# Mutations in a minibinder against a bacterial thioredoxin domain-containing protein

The target was a bacterial thioredoxin domain-containing protein: MKNKIIIGSTLLLLLSGCGGGPYKEFAQCLTDANVVMYGTDWCSHCADQKAMFGEDFDYINYVNCDFNADECSAAGVYGYPTWTIDGELLGAGVQTFQTLGKAASCTVPTVVFGQ

The starting design was an 82-residue minibinder: GELREEALRRFRELVEEMKRLAREEARRRGLEELLERVDREGEEFARKHMSPGIEFWPPEDFDKAARFYAKRLLKILEEEAQ

Folding the sequences together gives this model.
Amino acid sequence: MKNKIIIGSTLLLLLSGCGGGPYKEFAQCLTDANVVMYGTDWCSHCADQKAMFGEDFDYINYVNCDFNADECSAAGVYGYPTWTIDGELLGAGVQTFQTLGKAASCTVPTVVFGQ
Amino acid sequence: GELREEALRRFRELVEEMKRLAREEARRRGLEELLERVDREGEEFARKHMSPGIEFWPPEDFDKAARFYAKRLLKILEEEAQ
Repeated sequence: MKNKIIIGSTLLLLLSGCGGGPYKEFAQCLTDANVVMYGTDWCSHCADQKAMFGEDFDYINYVNCDFNADECSAAGVYGYPTWTIDGELLGAGVQTFQTLGKAASCTVPTVVFGQ
Repeated sequence: GELREEALRRFRELVEEMKRLAREEARRRGLEELLERVDREGEEFARKHMSPGIEFWPPEDFDKAARFYAKRLLKILEEEAQ
């Protein structure tokens, strides 16, 4: 009896990088299109935006203004969060996946909560 | 202009609240030797380190920001005293 290799099967659940969540390709597409989010760690709206991506926010190009104040000033940040594409302002505040996807020509996932 | 006046008003309010919170935390932690520096250096710290656009910060985040910068100010002062 030796396929007690349950160990191997159980270990599969520990591959925490299961290819990311449902928005990985979308977030990567935004970043590849030079979309940037500017925010701060204390900003509630920034937290709301991050939550829309869930774990896939790790694929977003995020600039923390608490440690990059000069960069954020140069980018023209006028609210938090602020989104840009190719250095041009898309808007301030929480953005929908539809708005971001349209600006970057990225396919929007069909099911989006928190938009 | 009105936006500049609003920014100045919010900055003064933030600096005073940040200093108040930093003094409270310093006393709680037995760091009374830093109290004078908090008062003396807090405004310059805020000008140098705060995220831009205070006139556009959501009002509901003001207290969280003040606490964030108070902790950061004390951390820097502790490291310099080291």

The site on the target consisted mainly of loop residues (T40 to C43, C65 to F67 and Y78 to Y80), with S44, H45, A47 and A69 contributed by helices. The starting binder met it with helix 3 and the preceding loop.

None of these binders was made or assayed, and all structures and binding effects were computed. Each candidate was built from and compared with the template, meaning the best design so far.

## Y69L

Y69L was predicted to destabilize the complex severely. In helix 3, the binder's tyrosine had rested against target W42 and hydrogen-bonded to W42 and D66. Leucine cannot form these bonds, and presumably nothing in this template compensated, although the candidate could not be placed reliably enough to tell.

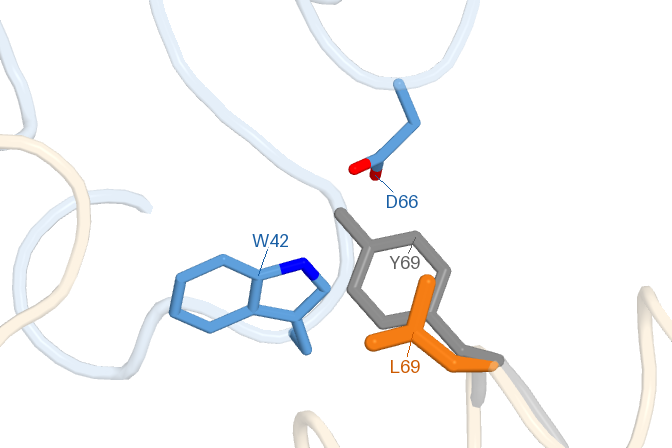
Y69L is overlaid on the template's pose, with the old side chain in gray, the new one in orange, and target W42 and D66 in blue. Here and below, any dashes link polar atoms that lie close in one sampled model; the text follows the consensus of the predictions, so the two can differ.

## P52A, K64R and R72Q

With P52A, K64R and R72Q, predicted affinity was far lower. The binder's loop residue P52 had touched target A69 and C72, while in helix 3, K64 had hydrogen-bonded to target S44 and R72 to the backbone of target D66. A looser loop or glutamine's shorter reach could have contributed, but no dependable binding geometry emerged.

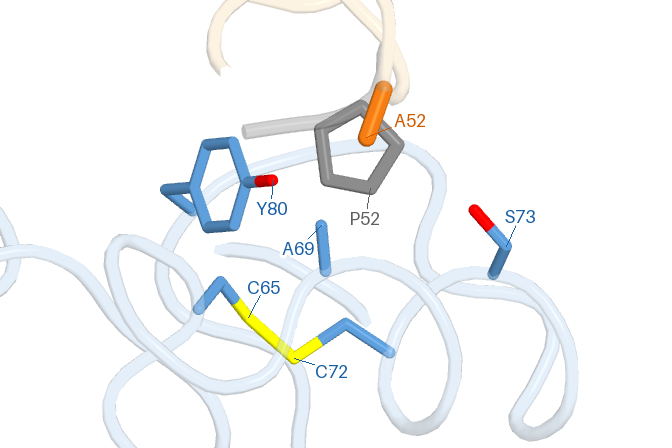
P52A is overlaid on the template's pose near target A69, C72 and Y80.

## D61N and F68Y

The helix 3 pair D61N and F68Y was predicted to be strongly deleterious. Binder D61 had hydrogen-bonded to the backbone and side chain of target S44, and binder F68 had lain against target W42 and D66. Neutral asparagine may accept those bonds less well than aspartate, but the candidate's placement was uncertain and neither mutation was isolated.

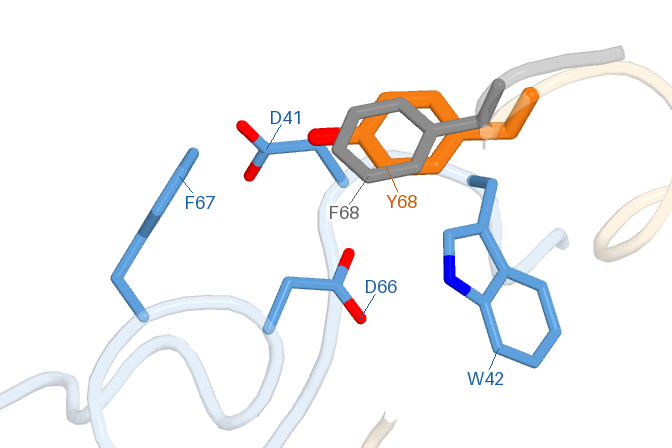
F68Y is shown with target D41, W42, D66 and F67.

## S51N, P58Y and D61N

The modelled interaction became much weaker with S51N, P58Y and D61N. In the binder's loop, the small S51 had hydrogen-bonded to target C65 and D66, and P58 had grazed target H45. Bulkier loop residues or the repeated loss of the charge on binder D61 might have been responsible; the new contacts could not be established.

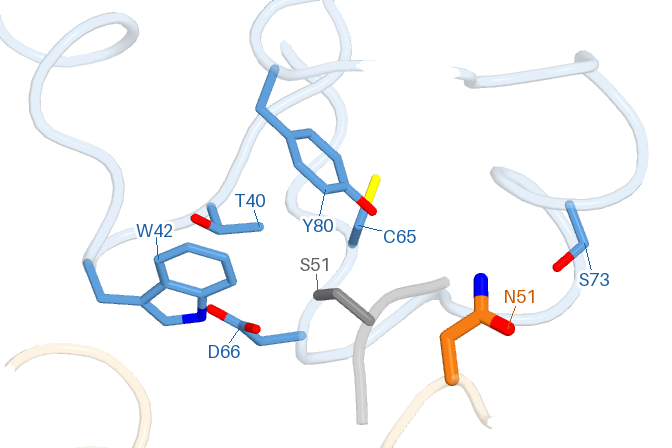
S51N is overlaid on the template's pose near target C65, D66 and Y80.

## K64E and R72Q

K64E with R72Q was expected to hurt binding greatly. Binder K64 had contacted target W42 and S44, and binder R72 had reached target D66 and F67. No trustworthy arrangement was found, but making helix 3 more negative plausibly suited a site containing D41 and D66 poorly.

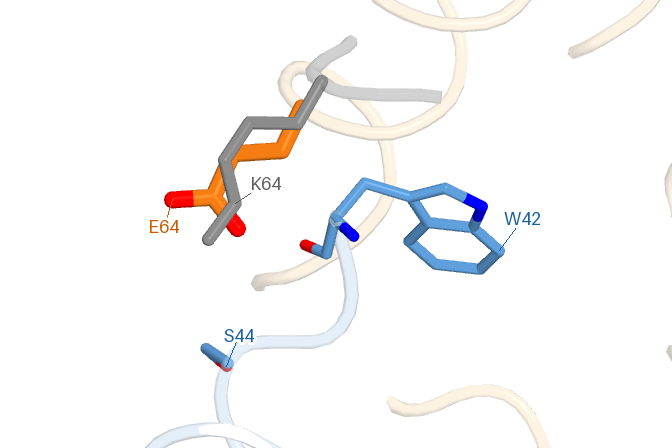
K64E is shown beside target W42 and S44.

## K64R and F68Y

K64R and F68Y together were predicted to stabilize the complex, and this candidate became the template. Binder Y68 kept the ring's contacts with target W42 and D66 and added hydrogen bonds to target D41 and D66. Binder R64 only brushed target W42 and S44, which lysine had engaged, and binder D61 lost contact with target C43. A hydroxyl suits acidic neighbours, making tyrosine the likelier contributor, although it was not tested alone.

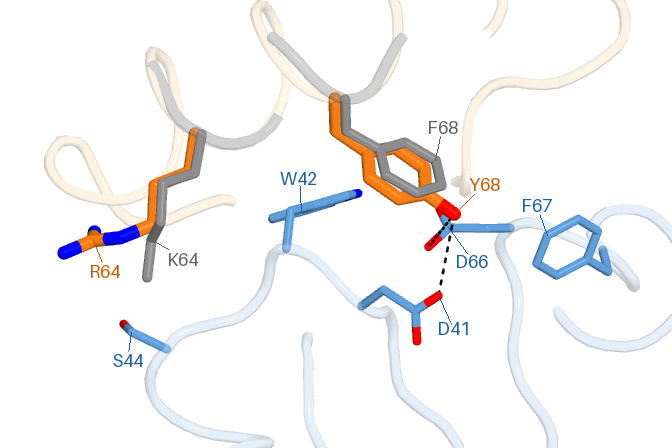
F68Y and K64R are shown with target D41, W42, S44 and D66.

## P52A and D61L

Predicted affinity fell sharply with P52A and D61L. Leucine could not reproduce the side-chain hydrogen bonds from binder D61 to target S44, and alanine removed the proline ring that had met target A69 and C72. Either loss could have mattered, and the binding mode was unresolved.

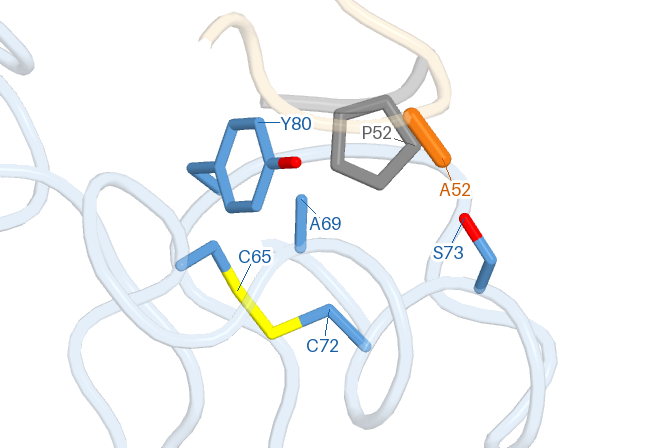
P52A is superimposed on the template's pose beside target A69, C72 and Y80.

## R64K and A65V

R64K combined with A65V was predicted to be highly deleterious. Binder A65 had sat directly against target W42, where a branched valine may not fit. The return to lysine, which the starting design had accommodated, seemed the milder change, but there was no reliable model to confirm crowding.

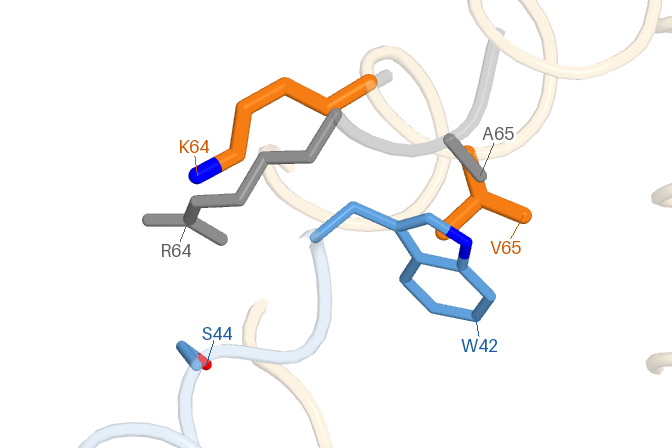
R64K and A65V appear beside target W42 and S44.

## H49F, R64Y and Y68G

H49F, R64Y and Y68G made the modelled interaction far weaker. Binder H49, in helix 2, and R64 had made only marginal contacts, whereas Y68 had engaged target D41, W42 and D66. Glycine removes that side chain and tends to weaken helices, a plausible cause, though the candidate could not be positioned with confidence.

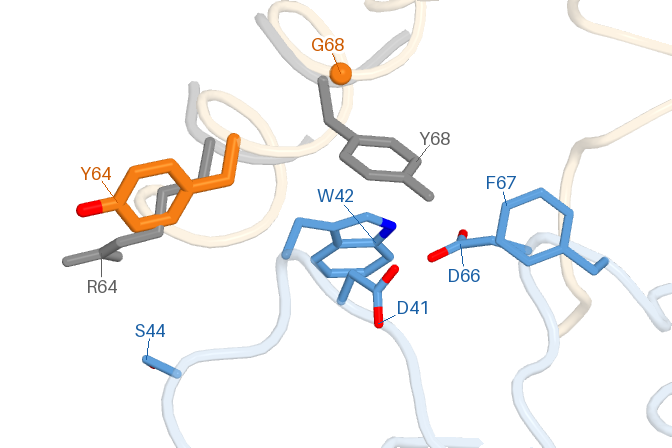
Y68G and R64Y are overlaid on the template's pose near target D41, W42, S44 and D66.

## P52D

P52D alone was predicted to destabilize the complex markedly. The binder's proline had offered a rigid, nonpolar surface to target A69 and C72, and its backbone had hydrogen-bonded to target Y80. Aspartate's contacts were undetermined. Together with the candidates carrying P52A, this suggested that the loop depended on proline's shape.

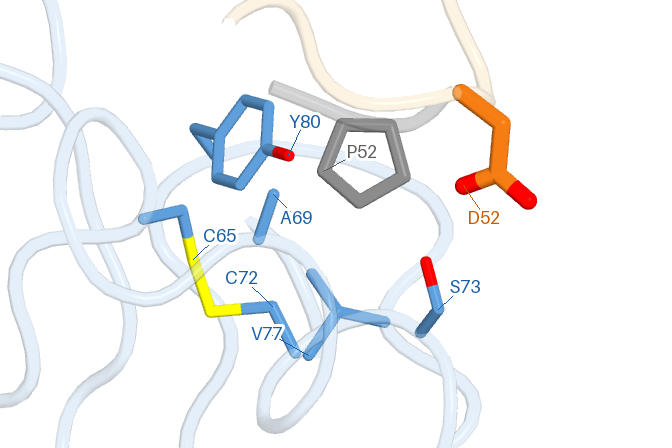
P52D is overlaid on the template's pose near target A69, C72 and Y80.

## K48R and Y69L

With K48R and Y69L, predicted affinity was higher, and both mutations were carried forward. In helix 2, binder K48 had lacked a steady partner, but R48 formed a salt bridge with target D66 and lay against target A69. Binder L69 gave up the tyrosine's hydrogen bonds and made no lasting contact.

The binder also shifted: its F45 and H49 met target W42, H49 hydrogen-bonded to target D66, and binder S51 left target C65 and the D66 backbone. Since Y69L alone had been strongly disfavored in the starting design, helix 2 appeared to have taken over the tyrosine's role in this setting.

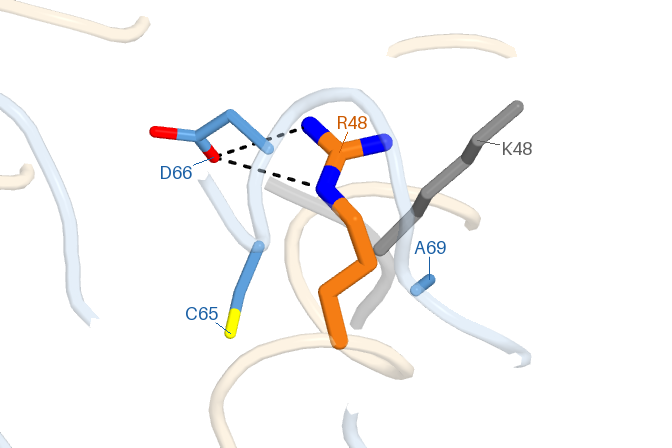
K48R is shown near target C65, D66 and A69, with the old binder overlaid on the new pose.

## Y68W

Y68W was predicted to be beneficial and entered the template. After the shift, binder Y68 had still touched target W42 and D66 but no longer made hydrogen bonds. Tryptophan kept those contacts and also reached target F67, so a larger aromatic surface was probably now more useful than a hydroxyl.

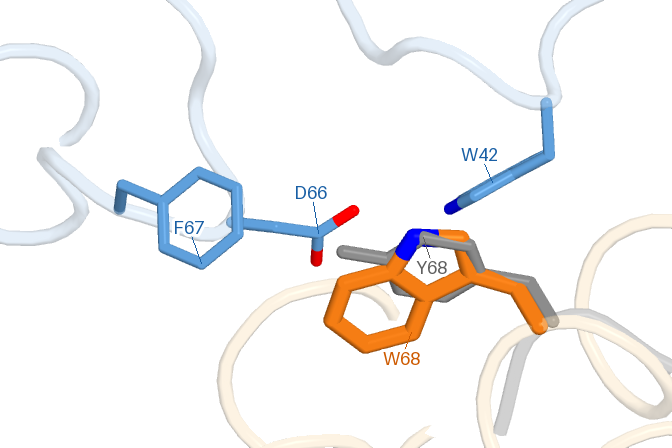
Y68W is shown with target W42, D66 and F67.

## G53I

G53I was predicted to be neutral, and the template was retained. The binder's loop glycine had only skimmed target Y78, whereas isoleucine settled against Y78 and G79. The cost of replacing a conformationally permissive glycine may have offset the added contact.

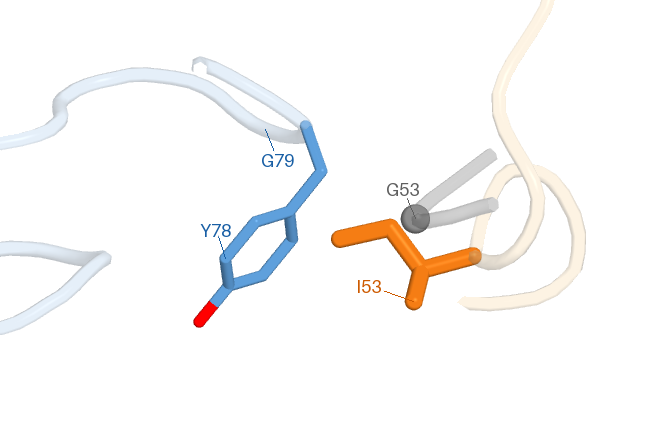
G53I is shown beside target Y78 and G79.

## E60D and R64S

E60D and R64S together were expected to hurt binding considerably. Binder E60 had touched target S44, a contact that D60 did not maintain. Binder R64 had come to lie along target W42 and S44 and bond to the W42 backbone, whereas serine scarcely reached W42. Side-chain length therefore seemed important at one or both helix 3 positions.

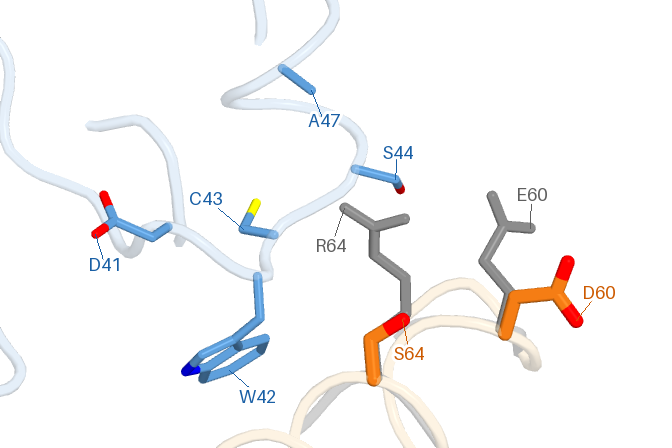
R64S and E60D are shown with target W42, C43 and S44.

## H49V

The modelled interaction was much weaker with H49V. Binder H49 had contacted target W42 and Y80 and hydrogen-bonded to target D66 and Y80; valine kept only the W42 contact. Binder R48 also lost touch with target A69. New contacts from binder F56 and W57 did not compensate, suggesting that histidine's polar ring mattered more.

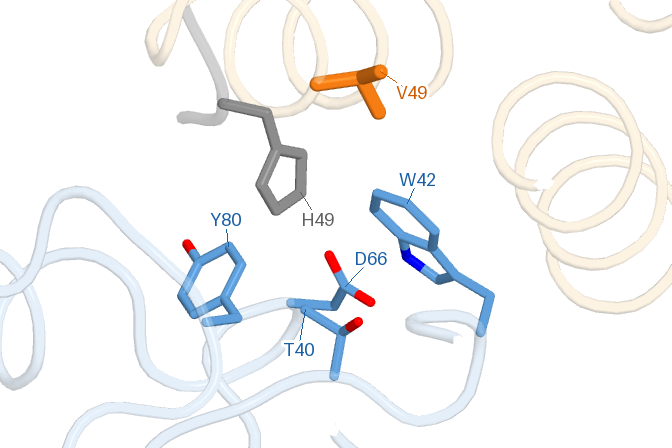
H49V is shown among target T40, W42, D66 and Y80.

## W68G

W68G lowered predicted affinity drastically. It deleted the binder's indole, which had spanned target W42, D66 and F67, and left no credible binding arrangement. Lost aromatic surface and a less stable helix 3 were both likely explanations.

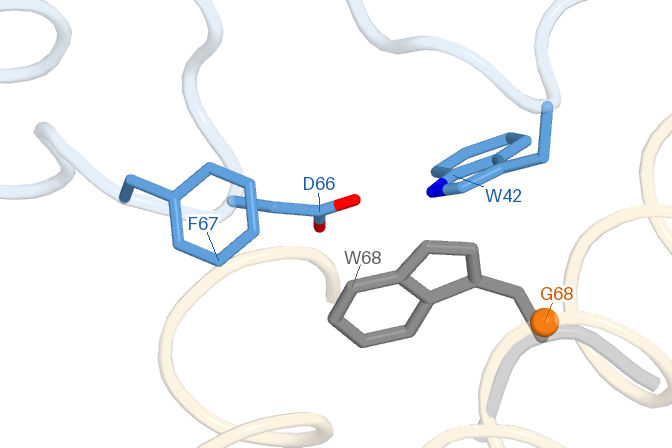
W68G is shown with target W42, D66 and F67.

## G53I and I54V

G53I with I54V was predicted to be deleterious. Binder I53 extended glycine's faint contact across target V77 to Y80, while binder position 54 had no steady partner before or after. The contacts did not explain the loss; as G53I alone had been neutral, I54V or the combination was implicated.

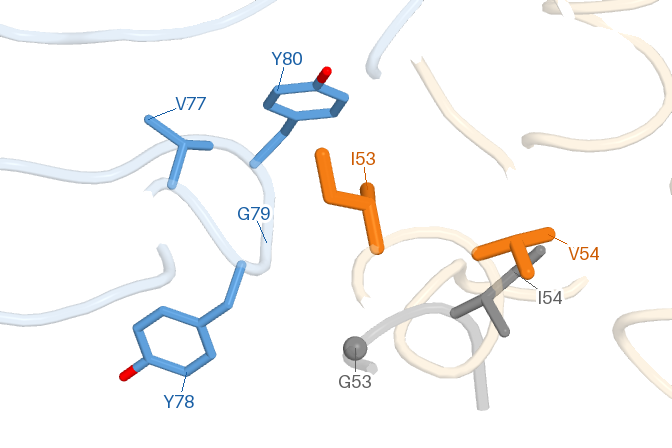
G53I and I54V are shown near target V77, Y78, G79 and Y80.

## G53I and E55D

Pairing G53I with E55D was predicted to destabilize the complex substantially. Here binder I53 only grazed target Y78 and G79, and neither acidic residue at binder position 55 engaged the target steadily. The shorter aspartate may have altered the loop's shape.

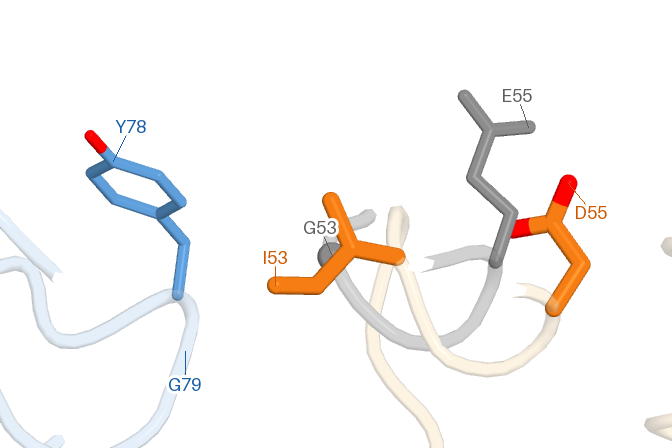
G53I and E55D are shown near target Y78 and G79.

## M18A, G53I and L77V

M18A, G53I and L77V together were expected to help binding, and all were kept. Binder I53 rested on target Y78, which glycine had hardly reached. Binder positions 18, in helix 1, and 77, in helix 3, had no steady target contact before or after. Because G53I alone had been neutral, these smaller residues may have adjusted the binder's own packing, but the contacts left the gain unexplained.

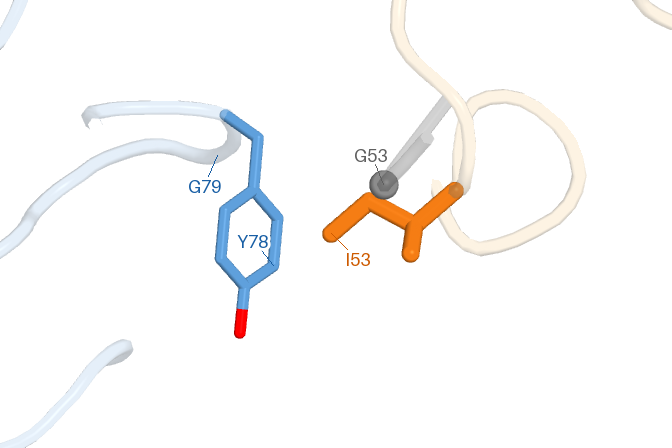
G53I is shown with target Y78 and G79.

## The resulting design

The best design carried M18A, K48R, G53I, K64R, F68W, Y69L and L77V. Its interface was modelled with confidence, and its predicted affinity was far higher than that of the starting design.

Its sequence was: GELREEALRRFRELVEEAKRLAREEARRRGLEELLERVDREGEEFARRHMSPIIEFWPPEDFDRAARWLAKRLLKIVEEEAQ

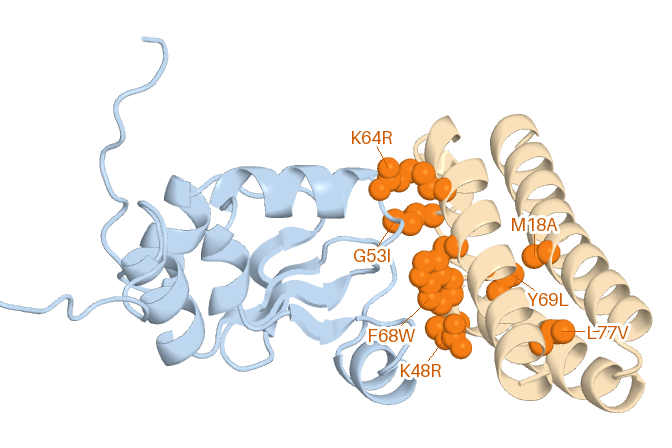
The whole complex is shown with the target in pale blue, the binder in pale orange, and side chains that differ from the start as orange spheres.

## What the predictions favored

The predictions favored a binder that surrounded target W42, using F45, H49, W57, R64, A65 and W68. Binder position 68 was best served by a large aromatic residue that also reached target F67. Target D66 called for polar partners, supplied by a salt bridge from binder R48 and a hydrogen bond from binder H49, which also bonded to target Y80. Binder Y69 was dispensable only when those partners were in place.

Along target Y78, the favored binder loop held S51, P52 and I53, although isoleucine brought no gain by itself. Near target S44 and W42, the preference was for a hydrogen-bonding aspartate at binder position 61, long side chains at 60 and 64, and a small one at 65, all inferred from combined mutations.

The predictions argued most directly against glycine at binder position 68, valine at 49 and aspartate at 52. They also cautioned against making helix 3 more negative, and against assuming that conservative loop mutations such as I54V and E55D are harmless because they make no steady contact with the target.